# A helical minibinder against a Parolsenella DUF192 protein

The starting design was a 65-residue minibinder with three helices, and the model could not place it with any confidence on its target, a DUF192 domain-containing protein from Parolsenella. All structures and binding effects described here were computed, not measured.

Target sequence: MRRVGGGGCERWARIEFDADAGLGRWGMRALVVTGFWGRLRGLLGTSRDDERAVPLLLVGCPSVHTLGMRYQLDVVLVDEGGLVLGSWRELPAGRVVRCAGARHALERPSCGEPWPVVGDRVELRNMWHVMGARDGQDE

Starting binder: MTFKEELKNLSEEERNRVVKFMFDRAKELLTKEEIYDQVLDIFYVELQDEEEFEKFKKAAEKYVQ

Backbone model:
């Protein structure tokens, strides 16, 4: 595998928030999407078992659509500071959601893991830019 | 540049490609009429601008005439 100093093909963010009224800190990784076609596509065209069916952070995208999705999505919309303005679980295909003031969207294939609710603050943290780092094993 | 700003800056040809992309990707699961309705809902929400929305509506109408 070959990724050398600042040259990664993909950027990932760590997303963290307090779950269950402060019972615990939850985190996930999301693929950072900034390109026009990537933001338009989202997870469209993937199946749930696809390696690309991963959480996405859609930067500068204040809405999410589920056009033609083959599975349900969990979605949050946040403002610039990471405050959750809208939160949905198991959003079916054929929907579009938005919130006034939203700046970014986080979406994932629906699952039973914790998910932020309106009023939570989601923290975005730097991801690794150098090949060789193992995800999911820090901390 | 925000996604909305990028949508508004599309040429007519680029807009047609965007609409075609959405139809092509969704046709395995949806009828043309279902895709048309969802595409309109999406762009109505995304653009927040009736004049810009009508440009996308015109592009999508080709698929249901």
């Amino acid at each position: 595998m070959r990724r050398v100093g600042g040259g990664g093909c993909e950027r990932w963010a760590r997303i963290e928030f307090d779950a269950d009224a402060g019972l615990g800190r939850w985190g996930m990784r999301a693929l950072v999407v900034t390109g026009f076609w990537g933001r338009l596509r989202g997870l469209l065209g993937t199946s749930r078992d696809d390696e690309r069916a991963v959480p996405l952070l859609l930067v500068g995208c204040p809405s999410v659509h589920t056009l033609g999705m083959r599975y349900q999505l969990d979605v949050v919309l946040v403002d610039e500071g990471g405050l959750v303005l809208g939160s949905w679980r198991e959003l079916p295909a054929g929907r579009v959601v938005r919130c006034a003031g939203a700046r970014h969207a986080l979406e994932r294939p629906s699952c039973g893991e914790p998910w932020p609710v309106v009023g939570d603050r989601v923290e975005l943290r730097n991801m690794w830019h150098v090949m060789g780092a193992r995800d999911g094993q820090d901390e | 540049m925000t996604f909305k700003e990028e949508l508004k800056n599309l040429s007519e040809e680029e807009r047609n490609r965007v609409v075609k992309f959405m139809f092509d990707r969704a046709k395995e699961l949806l009828t043309k009429e279902e895709i048309y309705d969802q595409v309109l809902d999406i762009f109505y929400v995304e653009l927040q601008d009736e004049e810009e929305f009508e440009k996308f509506k015109k592009a999508a109408e080709k698929y249901v005439q």

Each mutant was built on the best design so far and compared with it.

## Helix 2 and the following loop

The first mutant was M22L+R25E+E28W. With no reliable pose, the old residues had no assignable partners. This mutant was far more likely to bind, by the model, and was carried forward. Leu22 packed against the target's Leu40 and Leu67, Glu25 lay on its Leu44, and Trp28 rested on its Arg70 while hydrogen-bonding to the backbone of Gly68. Covering exposed leucines plausibly helped, but no single mutation could take the credit.

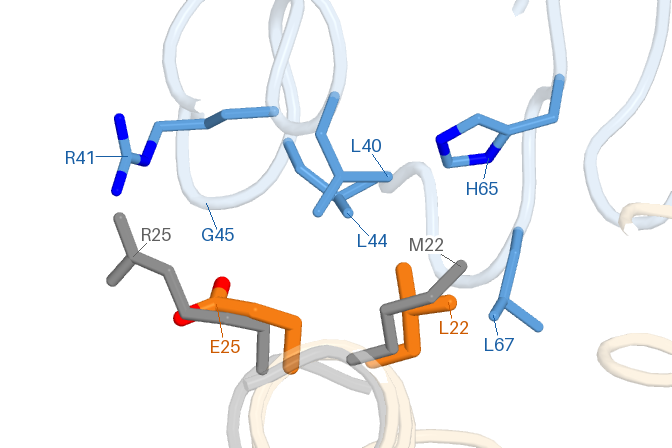
M22L and R25E near the target's Leu40, Leu44 and Leu67, with old side chains gray, new ones orange and target residues blue. Here and below, any dashes link polar atoms that lie close in one sampled model; a bond that most other predictions lack is treated as absent in the text.

## Helix 3 and the nearby loops

Q38I replaced a helix 3 glutamine lying against the target's Leu67 and Gly94. It was predicted to bind better and was kept. Isoleucine touched the same residues, and its hydrocarbon probably suited them better than a polar amide. A potentially repulsive approach between binder Lys4 and target Arg98 also disappeared.

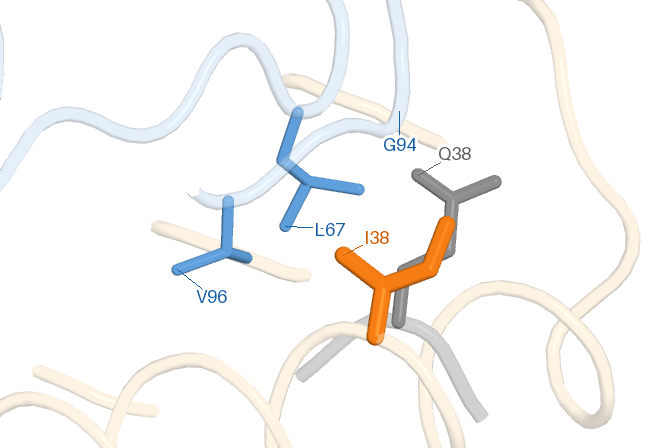
Q38I beside the target's Leu67, Gly94 and Val96.

W28E+I38T+Q48R altered the tryptophan on the target's Gly68 and Arg70, the new isoleucine, and a loop glutamine touching the target's Arg98. By the score, it was inferior. Glu28 found no stable partner, Thr38 retained the isoleucine's contacts, and Arg48 brought positive charge up to Arg98. The lost tryptophan, the added polarity or the repulsion could each have contributed.

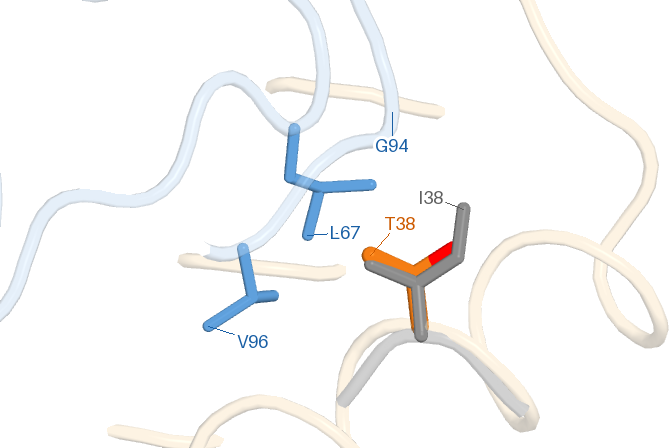
I38T with the target's Leu67, Gly94 and Val96.

Binder Leu29, in the loop after helix 2, only grazed the target's Met69 and Ala93. L29Y was predicted to bind far worse. The tyrosine settled on the target's Gly68 and Arg70, while Trp28 lost its hydrogen bond and packing there. The new ring seemed to have displaced a more useful neighbor.

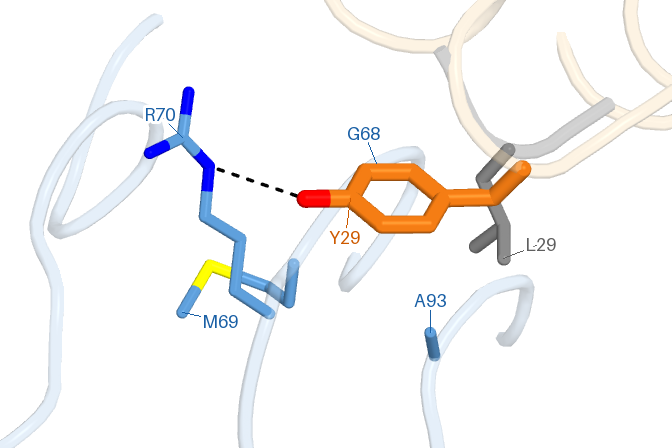
L29Y near the target's Gly68, Met69, Arg70 and Ala93.

I38W put a tryptophan where isoleucine met the target's Leu67 and Gly94. The model judged this mutant far less likely to bind and could no longer place it reliably. The indole was presumably too bulky for a site so close to the target's backbone.

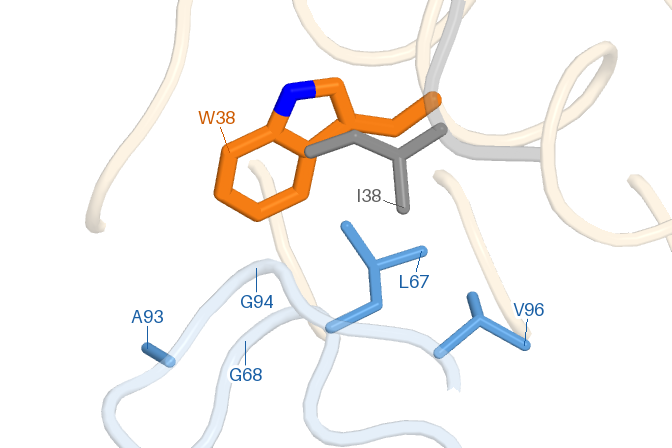
I38W among the target's Leu67, Gly68, Ala93, Gly94 and Val96.

One helical turn along, binder Ile42 rested on the target's His65 and Leu67. I42M proved far inferior by the score. Methionine kept His65 but traded Leu67 for Val96, which binder Val45 stopped touching. A flexible, unbranched chain apparently could not reproduce the isoleucine's fit.

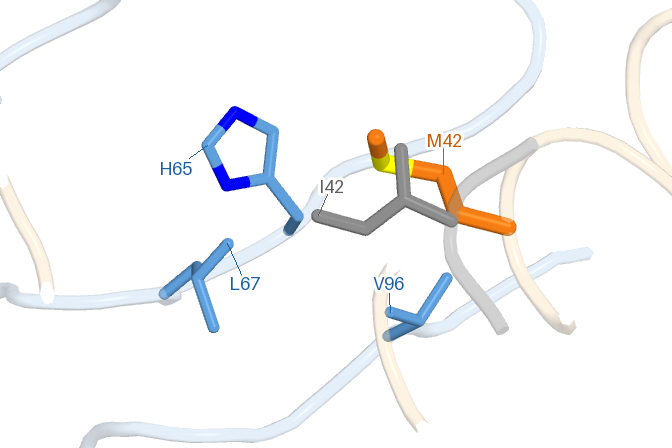
I42M with the target's His65, Leu67 and Val96.

## Helix 1

Binder Glu6 packed on the target's Phe36 and formed a salt bridge with its Arg39. With E6L, predicted binding was far worse. Leucine still touched Phe36 but could not pair with the arginine, and binder Phe3 lost contact with the target's Cys61. The charge pair probably helped position this end of the binder.

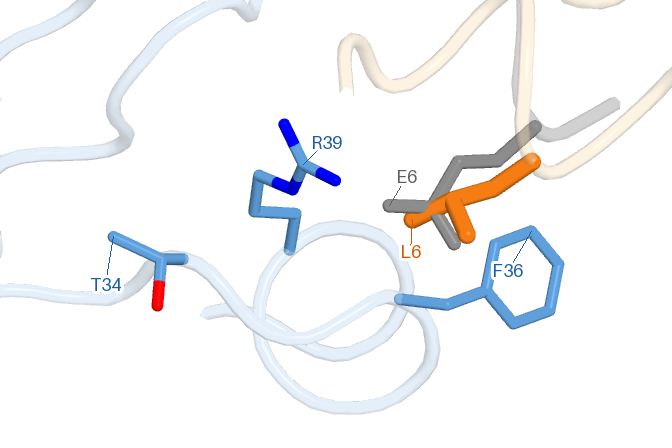
E6L near the target's Thr34, Phe36 and Arg39.

F3Y+E25I+Q48R came next. Binder Phe3 had packed against the target's Phe36, Arg39, Leu40 and Cys61, with a backbone hydrogen bond to Gly60; Glu25 had touched Leu44, and Gln48 had touched Arg98. The mutant was far less likely to bind, by the model. Tyr3 lost Leu40 and the Gly60 bond, and binder Met1 lost its backbone hydrogen bond to Arg39. Ile25 stayed on Leu44, while Arg48 again faced a like charge. The added hydroxyl may have unseated the N-terminus, though its effect was not isolated.

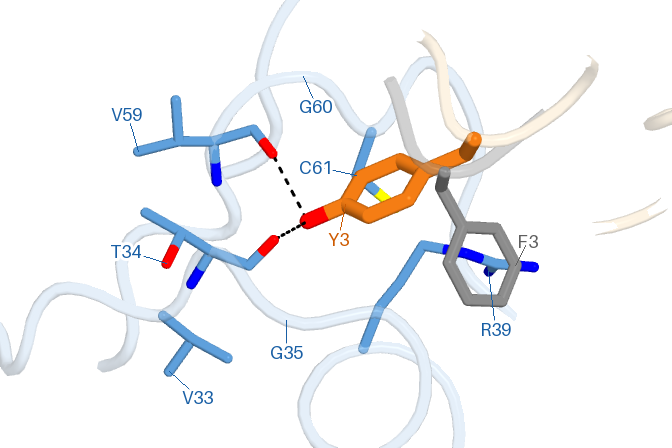
F3Y near the target's Arg39, Gly60 and Cys61.

## Helix 3 along the target's 60s loop

E46H replaced a glutamate that hydrogen-bonded to the target's Ser63. This mutant was superior by the score and became the best design so far. Histidine packed against Ser63 instead, and binder Arg17 lost contact with the target's Trp37. Those changes did not readily explain the gain.

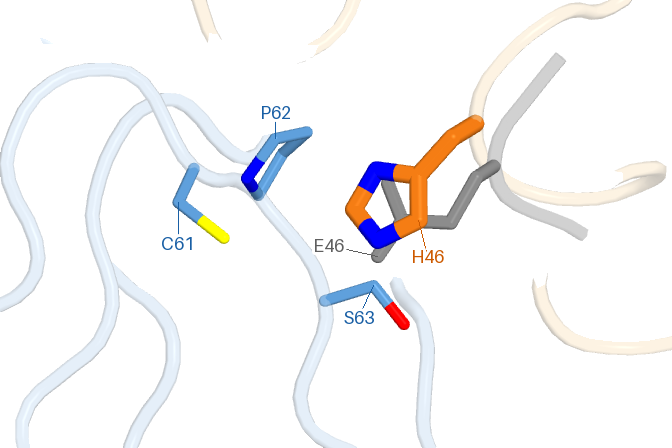
E46H beside the target's Cys61, Pro62 and Ser63.

I42A shortened the side chain lying on the target's His65 and Leu67. The prediction was for far worse binding. Alanine lost both partners and touched only Val96, which binder Asp41 left. His46 gained a hydrogen bond to the target's Ser63, evidently too little to offset the missing nonpolar packing.

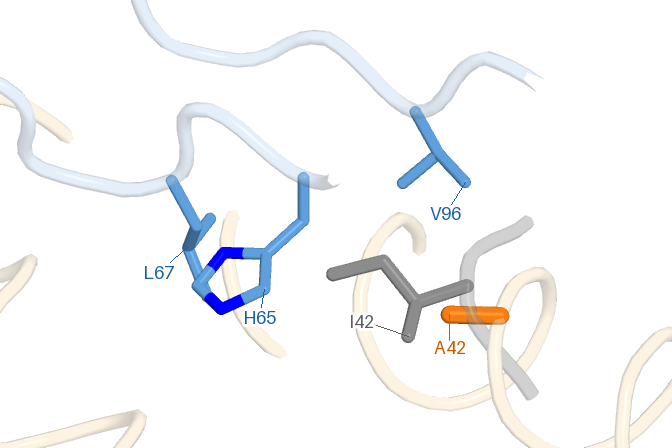
I42A with the target's His65, Leu67 and Val96.

## The face of helix 2

Binder Leu22 spanned the target's Leu40 and Leu67. L22A was far less likely to bind, by the model, and had no dependable pose. A methyl group was presumably too short to bridge the leucines, which suggested that this position anchored the interface.

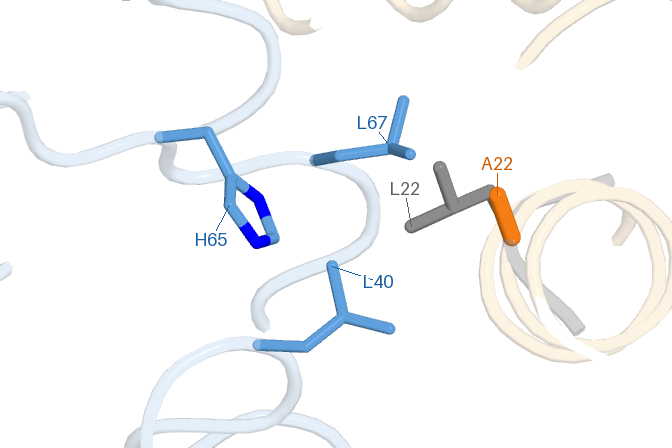
L22A near the target's Leu40, His65 and Leu67.

E25M exchanged the glutamate on the target's Leu44 for methionine. The two designs were about level by the score, so Glu25 stayed. Methionine made the same contact, suggesting that the carbon chain mattered more here than the charge.

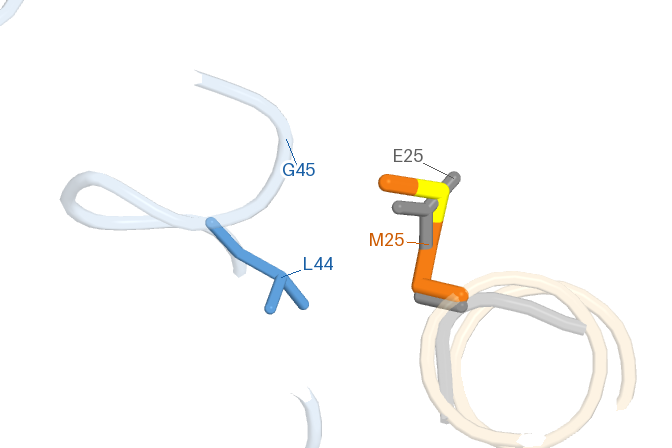
E25M beside the target's Leu44 and Gly45.

Binder Phe21 lay across the target's Trp37, Leu40, Arg41 and Leu44. F21A was predicted to bind worse. Alanine merely brushed Trp37, and binder Ile35 came away from the target's Leu67. Uncovering that stretch of target helix probably explained the penalty, which was milder than for alanine at position 22 or 42.

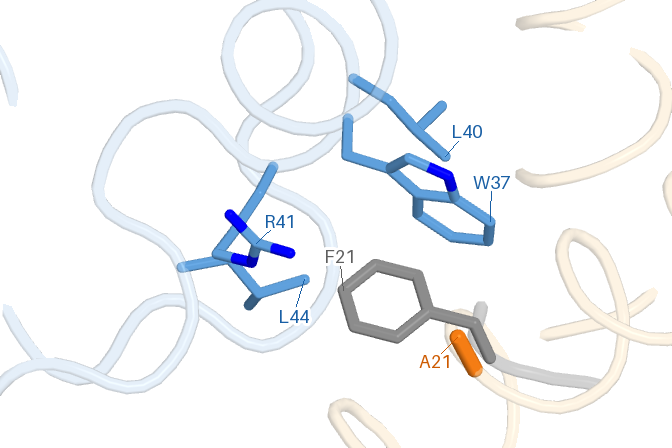
F21A facing the target's Trp37, Leu40, Arg41 and Leu44.

## The Leu67 patch and the Phe36 helix

I42L swapped the isoleucine on the target's His65 and Leu67 for its isomer. By the score, the mutant was far inferior. Like methionine, leucine touched His65 and Val96 but missed Leu67. Binder Ile35 also left Leu67, and Asp41 left Val96, although Arg17 regained the target's Trp37 and His46 hydrogen-bonded to its Ser63. With size unchanged, isoleucine's branching close to the backbone seemed to be what fitted.

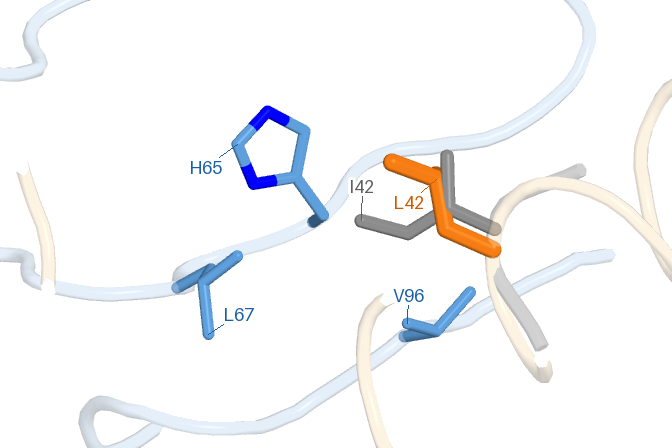
I42L with the target's His65, Leu67 and Val96.

L10M+I38Q+D41N changed the binder's leucine on target Phe36, its isoleucine on Leu67 and Gly94, and its aspartate on Val96. The model made this mutant far less likely to bind. Met10 and Gln38 kept their partners, but Asn41 hardly reached Val96, and binder Val18 and Ile35 lost the target's Leu40 and Leu67, respectively. Undoing the favorable Q38I probably contributed, though the other mutations may have too.

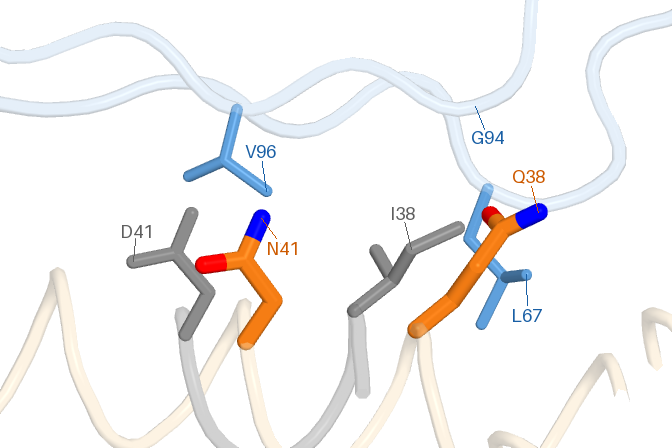
I38Q and D41N near the target's Leu67, Gly94 and Val96.

E6D+V18A shortened both the glutamate on the target's Phe36 and Arg39 and the valine on its Phe36, Trp37 and Leu40. It was predicted to bind better and was adopted. Asp6 preserved the packing and salt bridge, while Ala18 kept the aromatic partners and gave up Leu40. Binder Phe21 left Trp37, and His46 moved from the target's Ser63 to Pro62. Smaller side chains may have let the helices settle differently, but neither mutation was tested alone.

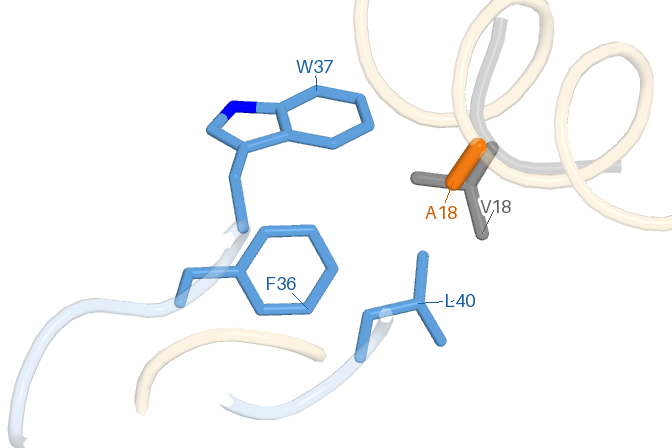
V18A facing the target's Phe36, Trp37 and Leu40.

L22S put a small polar residue in place of the leucine bridging the target's Leu40 and Leu67. Predicted binding became far worse. Serine scarcely reached either, binder Ile35 and Ile42 both lost Leu67, and a new salt bridge from binder Asp41 to target Arg98 did not compensate. As with alanine, losing nonpolar bulk seemed to loosen the center of the interface.

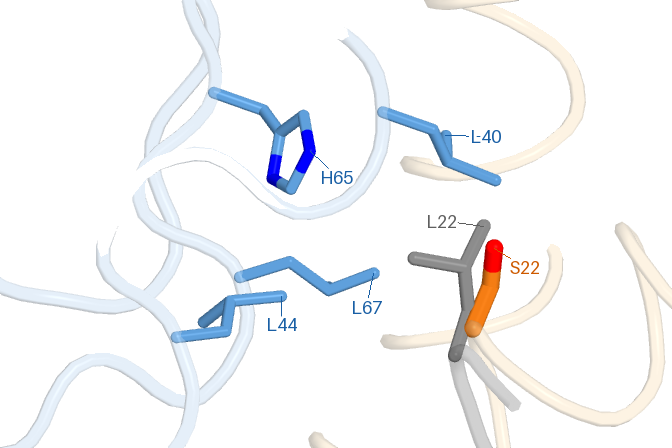
L22S near the target's Leu40, Leu44, His65 and Leu67.

## What the target wants

The best design overall carried E6D+V18A+M22L+R25E+E28W+Q38I+E46H. It had a confidently modelled interface and was predicted to bind far better than the start.

Final binder: MTFKEDLKNLSEEERNRAVKFLFDEAKWLLTKEEIYDIVLDIFYVHLQDEEEFEKFKKAAEKYVQ

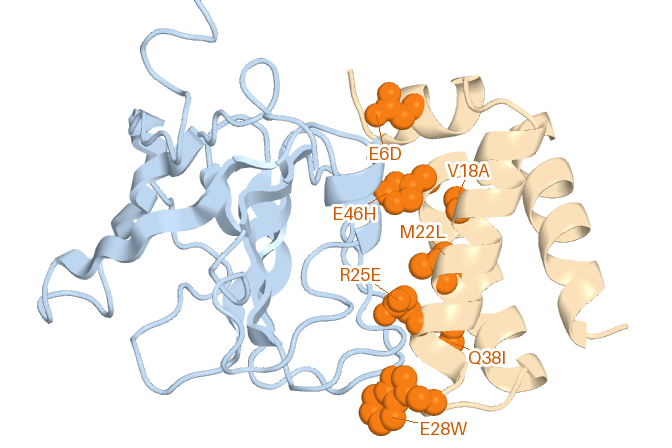
The final complex, with the target pale blue, the binder pale orange and side chains that differ from the start as orange spheres.

The predictions favored a closely fitted nonpolar cluster around the target's Leu67: leucine at binder position 22, also reaching the target's Leu40, and isoleucines at 38 and 42. Phe21 covered the target's Arg41 and Leu44, while position 25 accepted glutamate or methionine.

Around that core, they favored an acidic residue at binder position 6 to pair with the target's Arg39, and the best design kept Phe3 close by. Alanine at 18 sufficed against the target's Phe36 and Trp37, at least alongside Asp6. Trp28 held the target's Gly68 and Arg70, and histidine was preferred to glutamate at 46, beside its Pro62 and Ser63.

The predictions argued against small residues at binder positions 21, 22 and 42, even conservative swaps at 42, tryptophan or glutamine at 38, tyrosine at 29 and leucine at 6. Tyrosine at 3 and arginine at 48, near the target's Arg98, also looked unfavorable, although both were tried only alongside other mutations.